Researcher: A proline in a loop of the target, a calcineurin-like phosphoesterase superfamily protein from Microbacteriaceae, lies against the first helix of a 74-residue minibinder.

The target sequence is: MEDARRVPEDGAPTFDFDAVDFVTADHHFGHARIIEHARRPFGNVEEMNSYLVERWNSIVAPDAVVLHLGDLLMASMNDIGDALALTRQLHGRRLLVSGNHDWISRATQTHTRIQSMIPLYEAAGWTVLPEVLNGSRRGRLLRASHYPYDSAAPDKFRKIRPVDDGVPLLHGHTHSWAQTDGRHLMHVGVDAWSFVLVTMGDVDAWLVSLGDEP

The starting binder is: GKFARVLKRRREYLRVTLGQLRRAIRAAQMYARRVAAGGPDVDDNRRRLAAQLRNVQRFSDAAGFVIRVLKAMQ

Predicted starting complex, target first:
């Protein structure tokens, strides 16, 4: 179950996207195999990690709010402490929605494991949030999740995947180089954004491009 | 080999990043014209112009990194 400190998941918008400065996903710190899988332009994992930190810190002020939609890192249980320590270099107030590779994911981890892992993420400076954020941006409904709405994601994630009711969705997971599906999904993973963080101004421009809600 | 694969990926990344840069430039030009035209949306258009100018800088910096790395591989 989610930590009692989490934003409630009731039917009303509860997350305030107006308090967020940046949104991002899928850094995969420490994950050498992602370089091949996502066709990233790095020679090794150390080069990747350094570039990802540099891109983040070049634009994120110490008190800026960053919403990370998951797959922050890839590490075994033995290596998770070092991987989280690497993320301490990242500027900003860092909020985390988990993805399938994160040790706090309800899709892949037991409740007991999640409860034991949350303090490690918090000690590294991450505020752990619910796995689906229902909220608003300048009065418009907006949702965030690691996963996109429909069958582009593997079926094994279906019990935590948000239901497509037409609300615009910020997501990661796919590692696509496309920034949008041409409809109401915006992909904020680093692979689509040259490893820079998406600003909420980018999100606002996308929301305008959708026109009136159905 | 690995060198050729990394070189190919860095070239692909540069192409994609330059595409993002060009789109940001075109969007900034569009919003600049809307700001110049005025009207009830001018403050929104100024905000959107500023956002696209930041994107121009961000993608220019990303492209610059890749260009430097590609030169070092030559």

How should I read the comparisons?

Modeller: Every structure and effect on binding here is computed, so treat each as a plausible estimate that nobody has measured. Each candidate is compared with the template, the best design so far.

Researcher: What does R48A do? The binder's Arg48, on the second helix, rests against the target's Val208.

Modeller: Computed binding is about level, so the template stays. Ala48 only grazes the target's Ala205, while the binder's Ala51 meets the target's Gly201. The arginine seems to add little here.

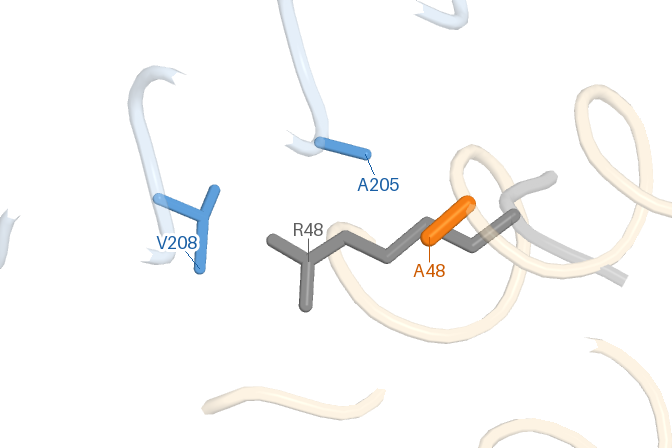
R48A beside the target's Ala205 and Val208, with the old side chain gray, the new one orange and target residues blue. Dashes in these pictures mark polar contacts in a single prediction; only those that persist from model to model count as bonds in the text.

Researcher: And Y13I? On the first helix, Tyr13 lies against the target's Pro41, Ser194 and Phe195, and hydrogen bonds to its Tyr51 and Ser194 backbone.

Modeller: The calculation disfavors it. Ile13 still touches Pro41 and Phe195, but loses Ser194 and the hydrogen bonds. A short, branched side chain may fill this space less well than a ring.

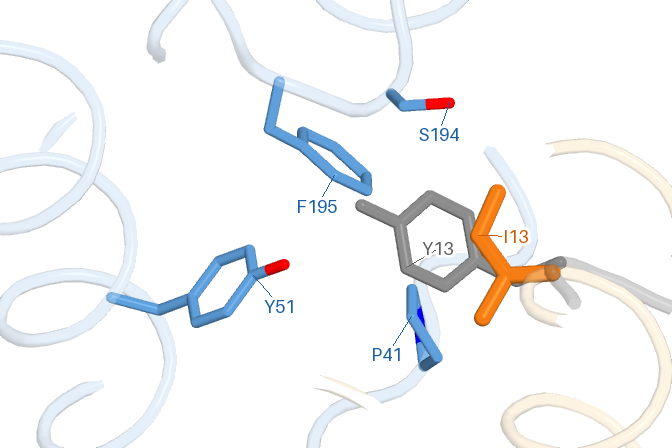
Y13I among the target's Pro41, Tyr51, Ser194 and Phe195.

Researcher: What about F65Y, on the second helix, where Phe65 leans on the target's Tyr51?

Modeller: It is predicted to strengthen binding, and this candidate becomes the template. Tyr65 keeps that contact, reaches the target's Phe42 and hydrogen bonds to its Glu47. The added hydroxyl probably helps by finding a polar partner while the ring stays packed.

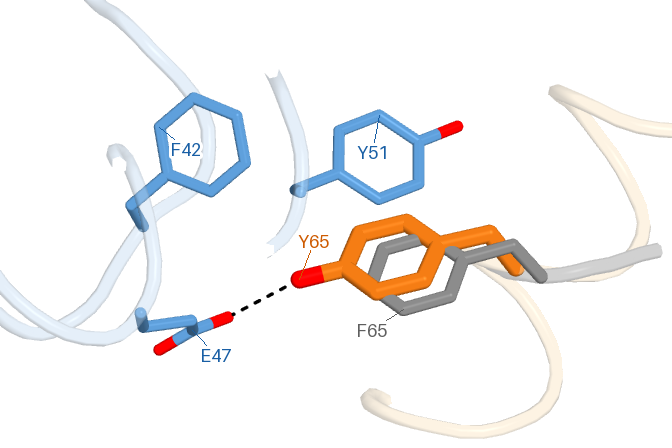
F65Y with the target's Phe42, Glu47 and Tyr51.

Researcher: How does Y13I fare on this template? Tyr13 still touches the target's Pro41, Ser194 and Phe195, bonding to the Ser194 backbone.

Modeller: Computed binding goes down sharply. Of those partners, Ile13 retains only Pro41, which suggests that isoleucine cannot span the gap between the target's loops.

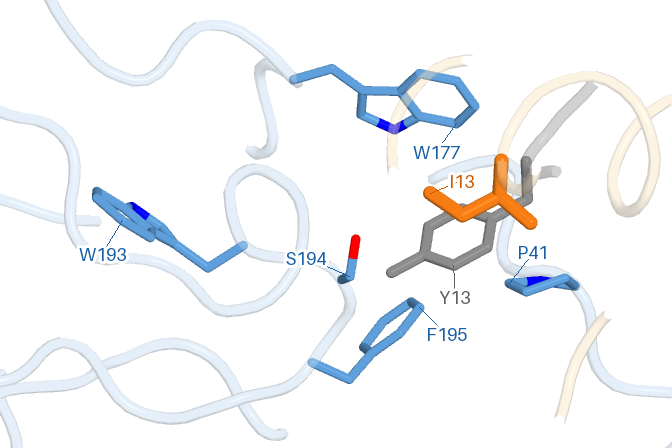
Y13I near the target's Pro41, Trp177, Trp193, Ser194 and Phe195.

Researcher: Consider R10N. The first helix's Arg10 rests on the target's Pro41, hydrogen bonds to that proline's backbone and forms a salt bridge with the target's Glu47.

Modeller: That is strongly disfavored by the calculation. Asn10 touches Pro41 without the hydrogen bond or salt bridge, and the binder's Tyr13 loses its backbone bond too. Asparagine likely lacks both the reach and the charge.

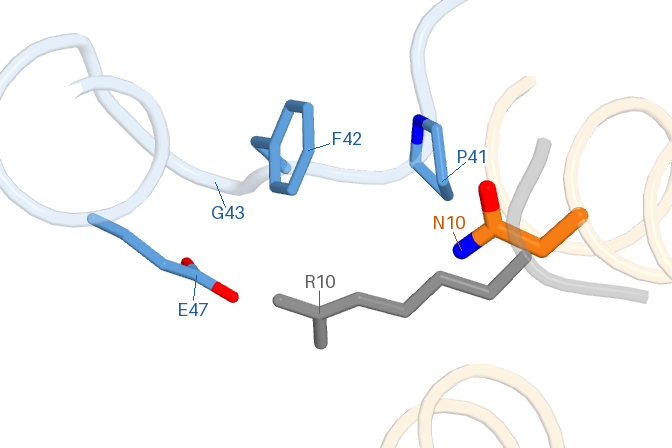
R10N beside the target's Pro41, Phe42, Gly43 and Glu47.

Researcher: And R10F, replacing that same arginine at the target's Pro41 and Glu47?

Modeller: It is predicted to weaken binding greatly. Phe10 lies against the target's Pro41 and Phe42, but nonpolar contact apparently cannot replace arginine's polar interactions.

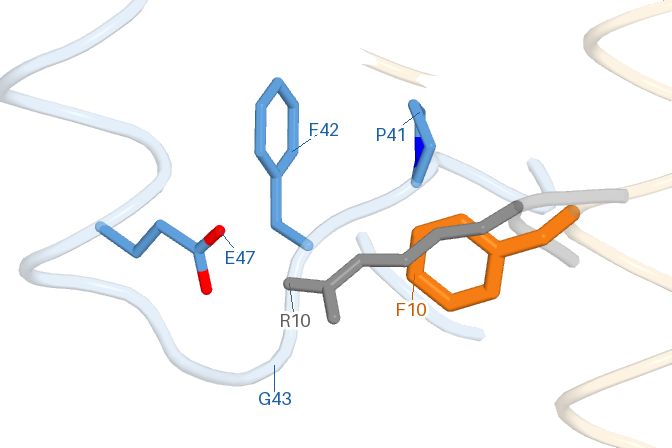
R10F beside the target's Pro41, Phe42, Gly43 and Glu47.

Researcher: What happens with Y13L, where the tyrosine bridges the target's Pro41, Ser194 and Phe195?

Modeller: Computed binding goes down. Leu13 keeps those neighbors without the backbone hydrogen bond. Elsewhere, the binder's Glu12 loses a salt bridge to the target's Arg39, and Tyr65 leaves the target's Phe42. Leucine may seat the helix differently from a flat ring.

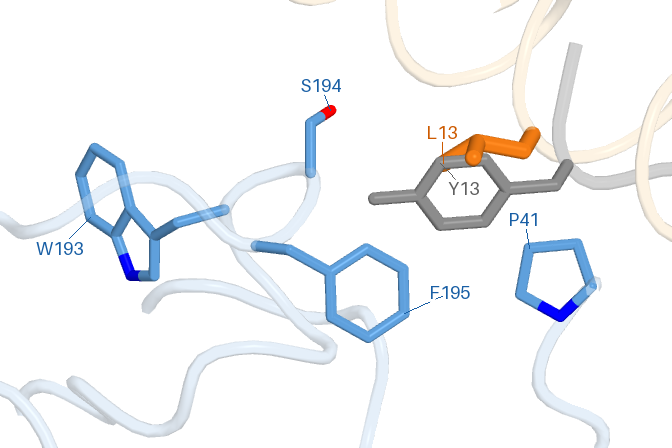
Y13L among the target's Pro41, Trp193, Ser194 and Phe195.

Researcher: How about D43P? The binder's Asp43, on the second helix, has no lasting contact with the target.

Modeller: Predicted binding is essentially unchanged, and the template keeps aspartate. Pro43 makes no steady contact either. The binder's Arg58 loses its hydrogen bond to the backbone of the target's Leu197, at no evident cost.

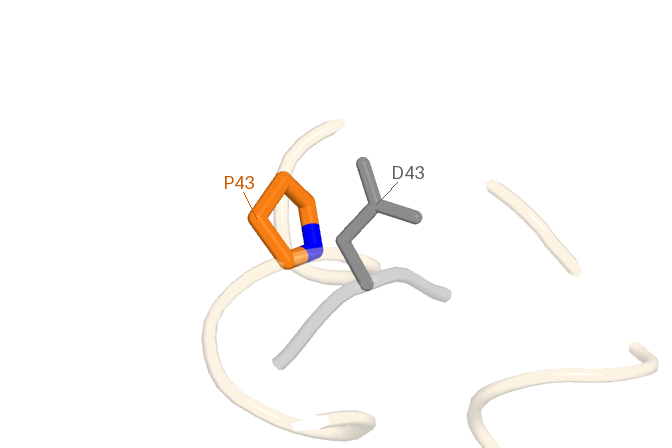
D43P, with no target residue near enough to be drawn.

Researcher: And Y65L? Tyr65 contacts the target's Phe42 and Tyr51 and hydrogen bonds to its Glu47.

Modeller: The calculation disfavors it heavily. Leu65 holds only Tyr51, and the binder's Arg9 loses a bond to the backbone of the target's Arg40. Leucine presumably falls short for want of both ring and hydroxyl.

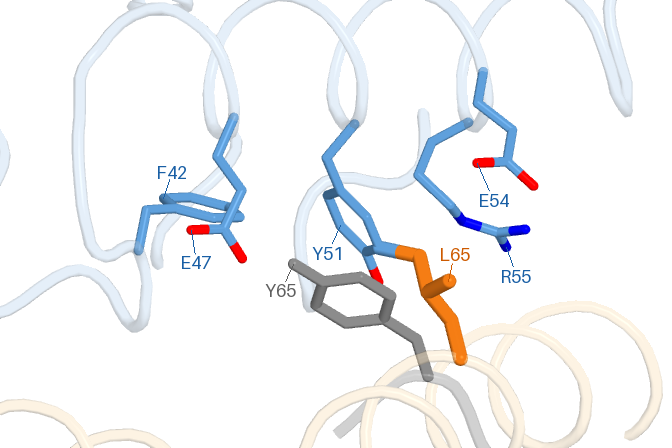
Y65L with the target's Phe42, Glu47, Tyr51, Glu54 and Arg55.

Researcher: What does V69R do? Val69, farther along the second helix, just brushes the target's Glu47.

Modeller: Computed binding goes up, and the change joins F65Y in the template. Arg69 forms a salt bridge with Glu47. A long, positive side chain seems well suited to this carboxylate, already a partner of the binder's Arg10 and Tyr65.

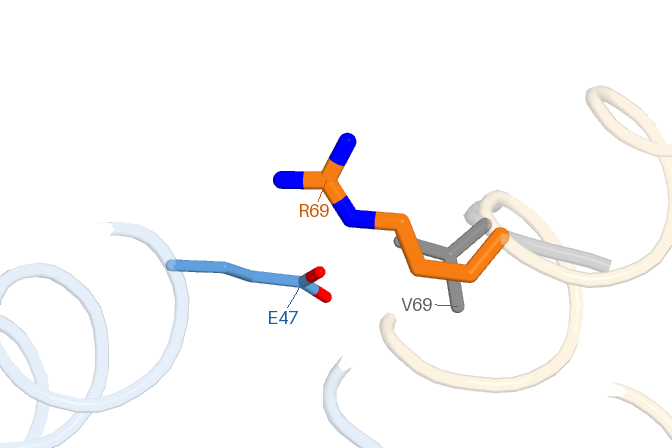
V69R next to the target's Glu47.

Researcher: Take R5Y, on the first helix. Arg5 makes a salt bridge with the target's Glu36.

Modeller: This change is predicted to weaken binding. Tyr5 rests against Glu36, and the binder's Arg9 loses its bond to the backbone of the target's Phe42. The missing charge pair is the likely cost.

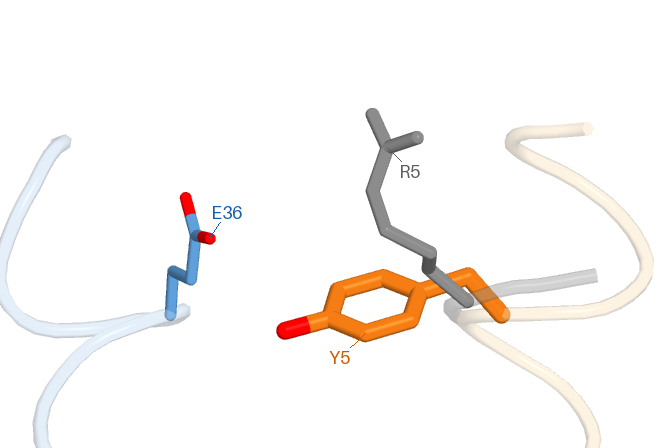
R5Y next to the target's Glu36.

Researcher: What of Y13I with Arg69 present? Here Tyr13 touches the target's Pro41, Ser194 and Phe195, bonding to both the backbone and side chain of Ser194.

Modeller: Computed binding falls steeply. Ile13 touches the target's Pro41 and Trp177 but not Ser194 or Phe195, and the binder's Arg9 leaves the target's Arg40. Isoleucine again looks like a poor shape for this space.

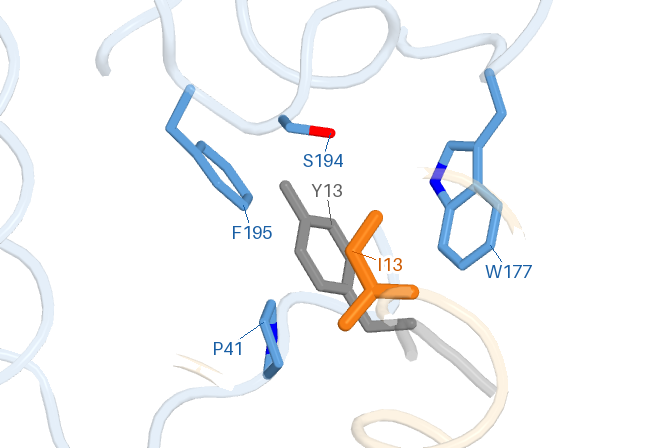
Y13I among the target's Pro41, Trp177, Ser194 and Phe195.

Researcher: And R10K? Arg10 still has its contact and backbone bond with the target's Pro41, and its salt bridge to Glu47.

Modeller: Lysine is disfavored by the calculation. It keeps all those interactions, so its own contacts do not explain the result. The binder's Arg9 and Tyr65 lose contacts with the target's Phe42, hinting that arginine's broader head helps position its neighbors.

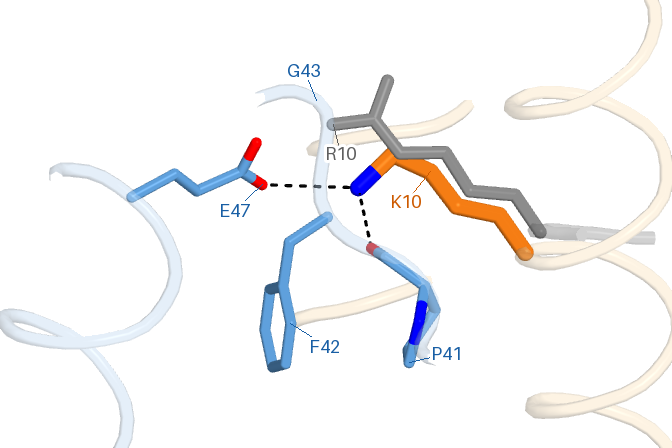
R10K beside the target's Pro41, Phe42, Gly43 and Glu47.

Researcher: How does Y13F compare? The tyrosine sits against the target's Pro41, Ser194 and Phe195, hydrogen bonded to Ser194.

Modeller: Computed binding goes up by a wide margin, making this the template. Phe13 keeps the packing without the hydrogen bonds, and the binder's Arg47 is no longer near the target's like-charged Arg138. Given the isoleucine and leucine results, the ring appears to be what matters. The hydroxyl may cost more to strip of water than its bonds repay.

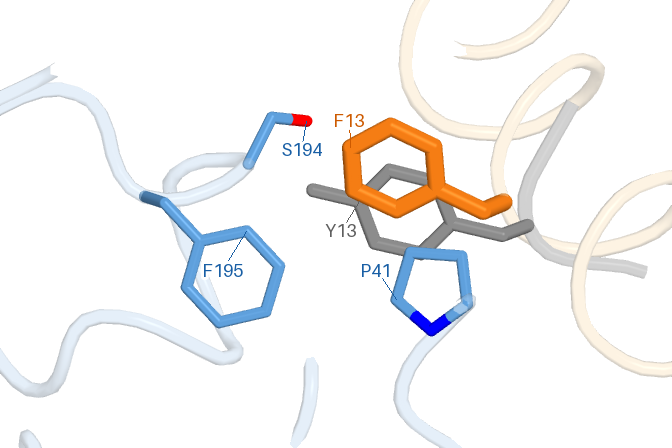
Y13F among the target's Pro41, Ser194 and Phe195.

Researcher: What about R48L? In this template, the binder's Arg48 only skims the target's Val208.

Modeller: It is favored by the calculation and carried forward. Leu48 nestles against Ala205 and Val208 on a target helix, a nonpolar patch that plausibly suits leucine, whereas alanine hardly reaches it. The pose also shifts: Phe13 trades the target's Ser194 for Trp177, and Arg9 gains packing against the target's Ile35 and Glu36. The benefit may therefore not be purely local.

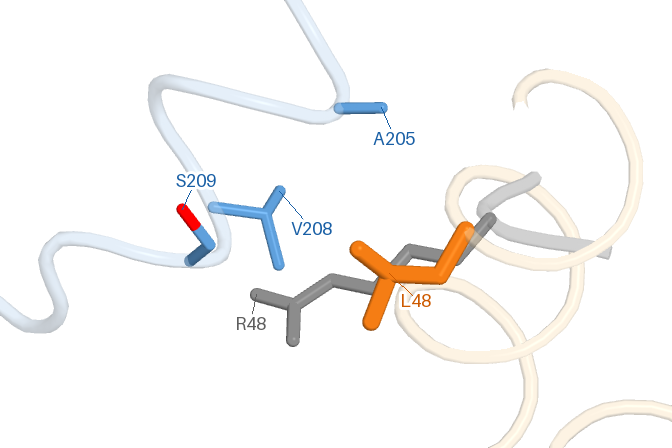
R48L near the target's Ala205, Val208 and Ser209, with the old binder laid onto the new pose.

Researcher: Which candidate ranks highest overall?

Modeller: The one carrying Y13F+R48L+F65Y+V69R. The calculation favors it far above the start, and its interface is predicted with confidence.

Its sequence is: GKFARVLKRRREFLRVTLGQLRRAIRAAQMYARRVAAGGPDVDDNRRLLAAQLRNVQRFSDAAGYVIRRLKAMQ

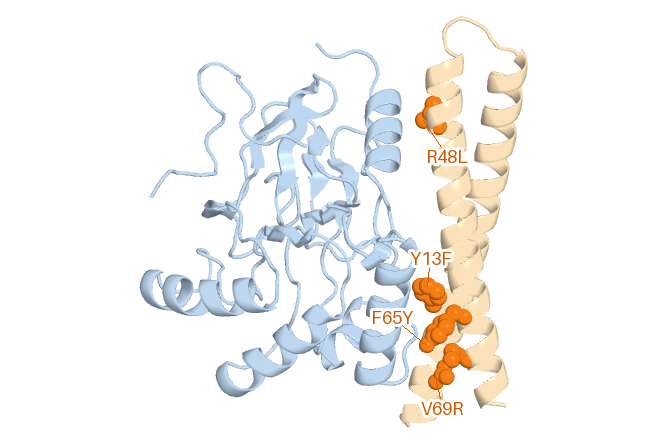
The whole complex, target pale blue and binder pale orange, with side chains that differ from the start as orange spheres.

Researcher: So what does this target want from a binder?

Modeller: On the first helix, the predictions favor phenylalanine at 13, between the target's Pro41, Trp177 and Phe195, with arginine at 10 for its Pro41 backbone and Glu47, and arginine at 5 for its Glu36. On the second, they favor tyrosine at 65 against the target's Phe42 and Tyr51, sharing Glu47 with arginine at 69, and leucine at 48 on its Ala205 and Val208.

They argue against the aliphatic replacements tried at 13 and 65, against trading the charge at 5 for a ring, and against replacing Arg10, even with lysine. A hydroxyl has to be judged site by site: the predictions favor having one at 65 and omitting it at 13.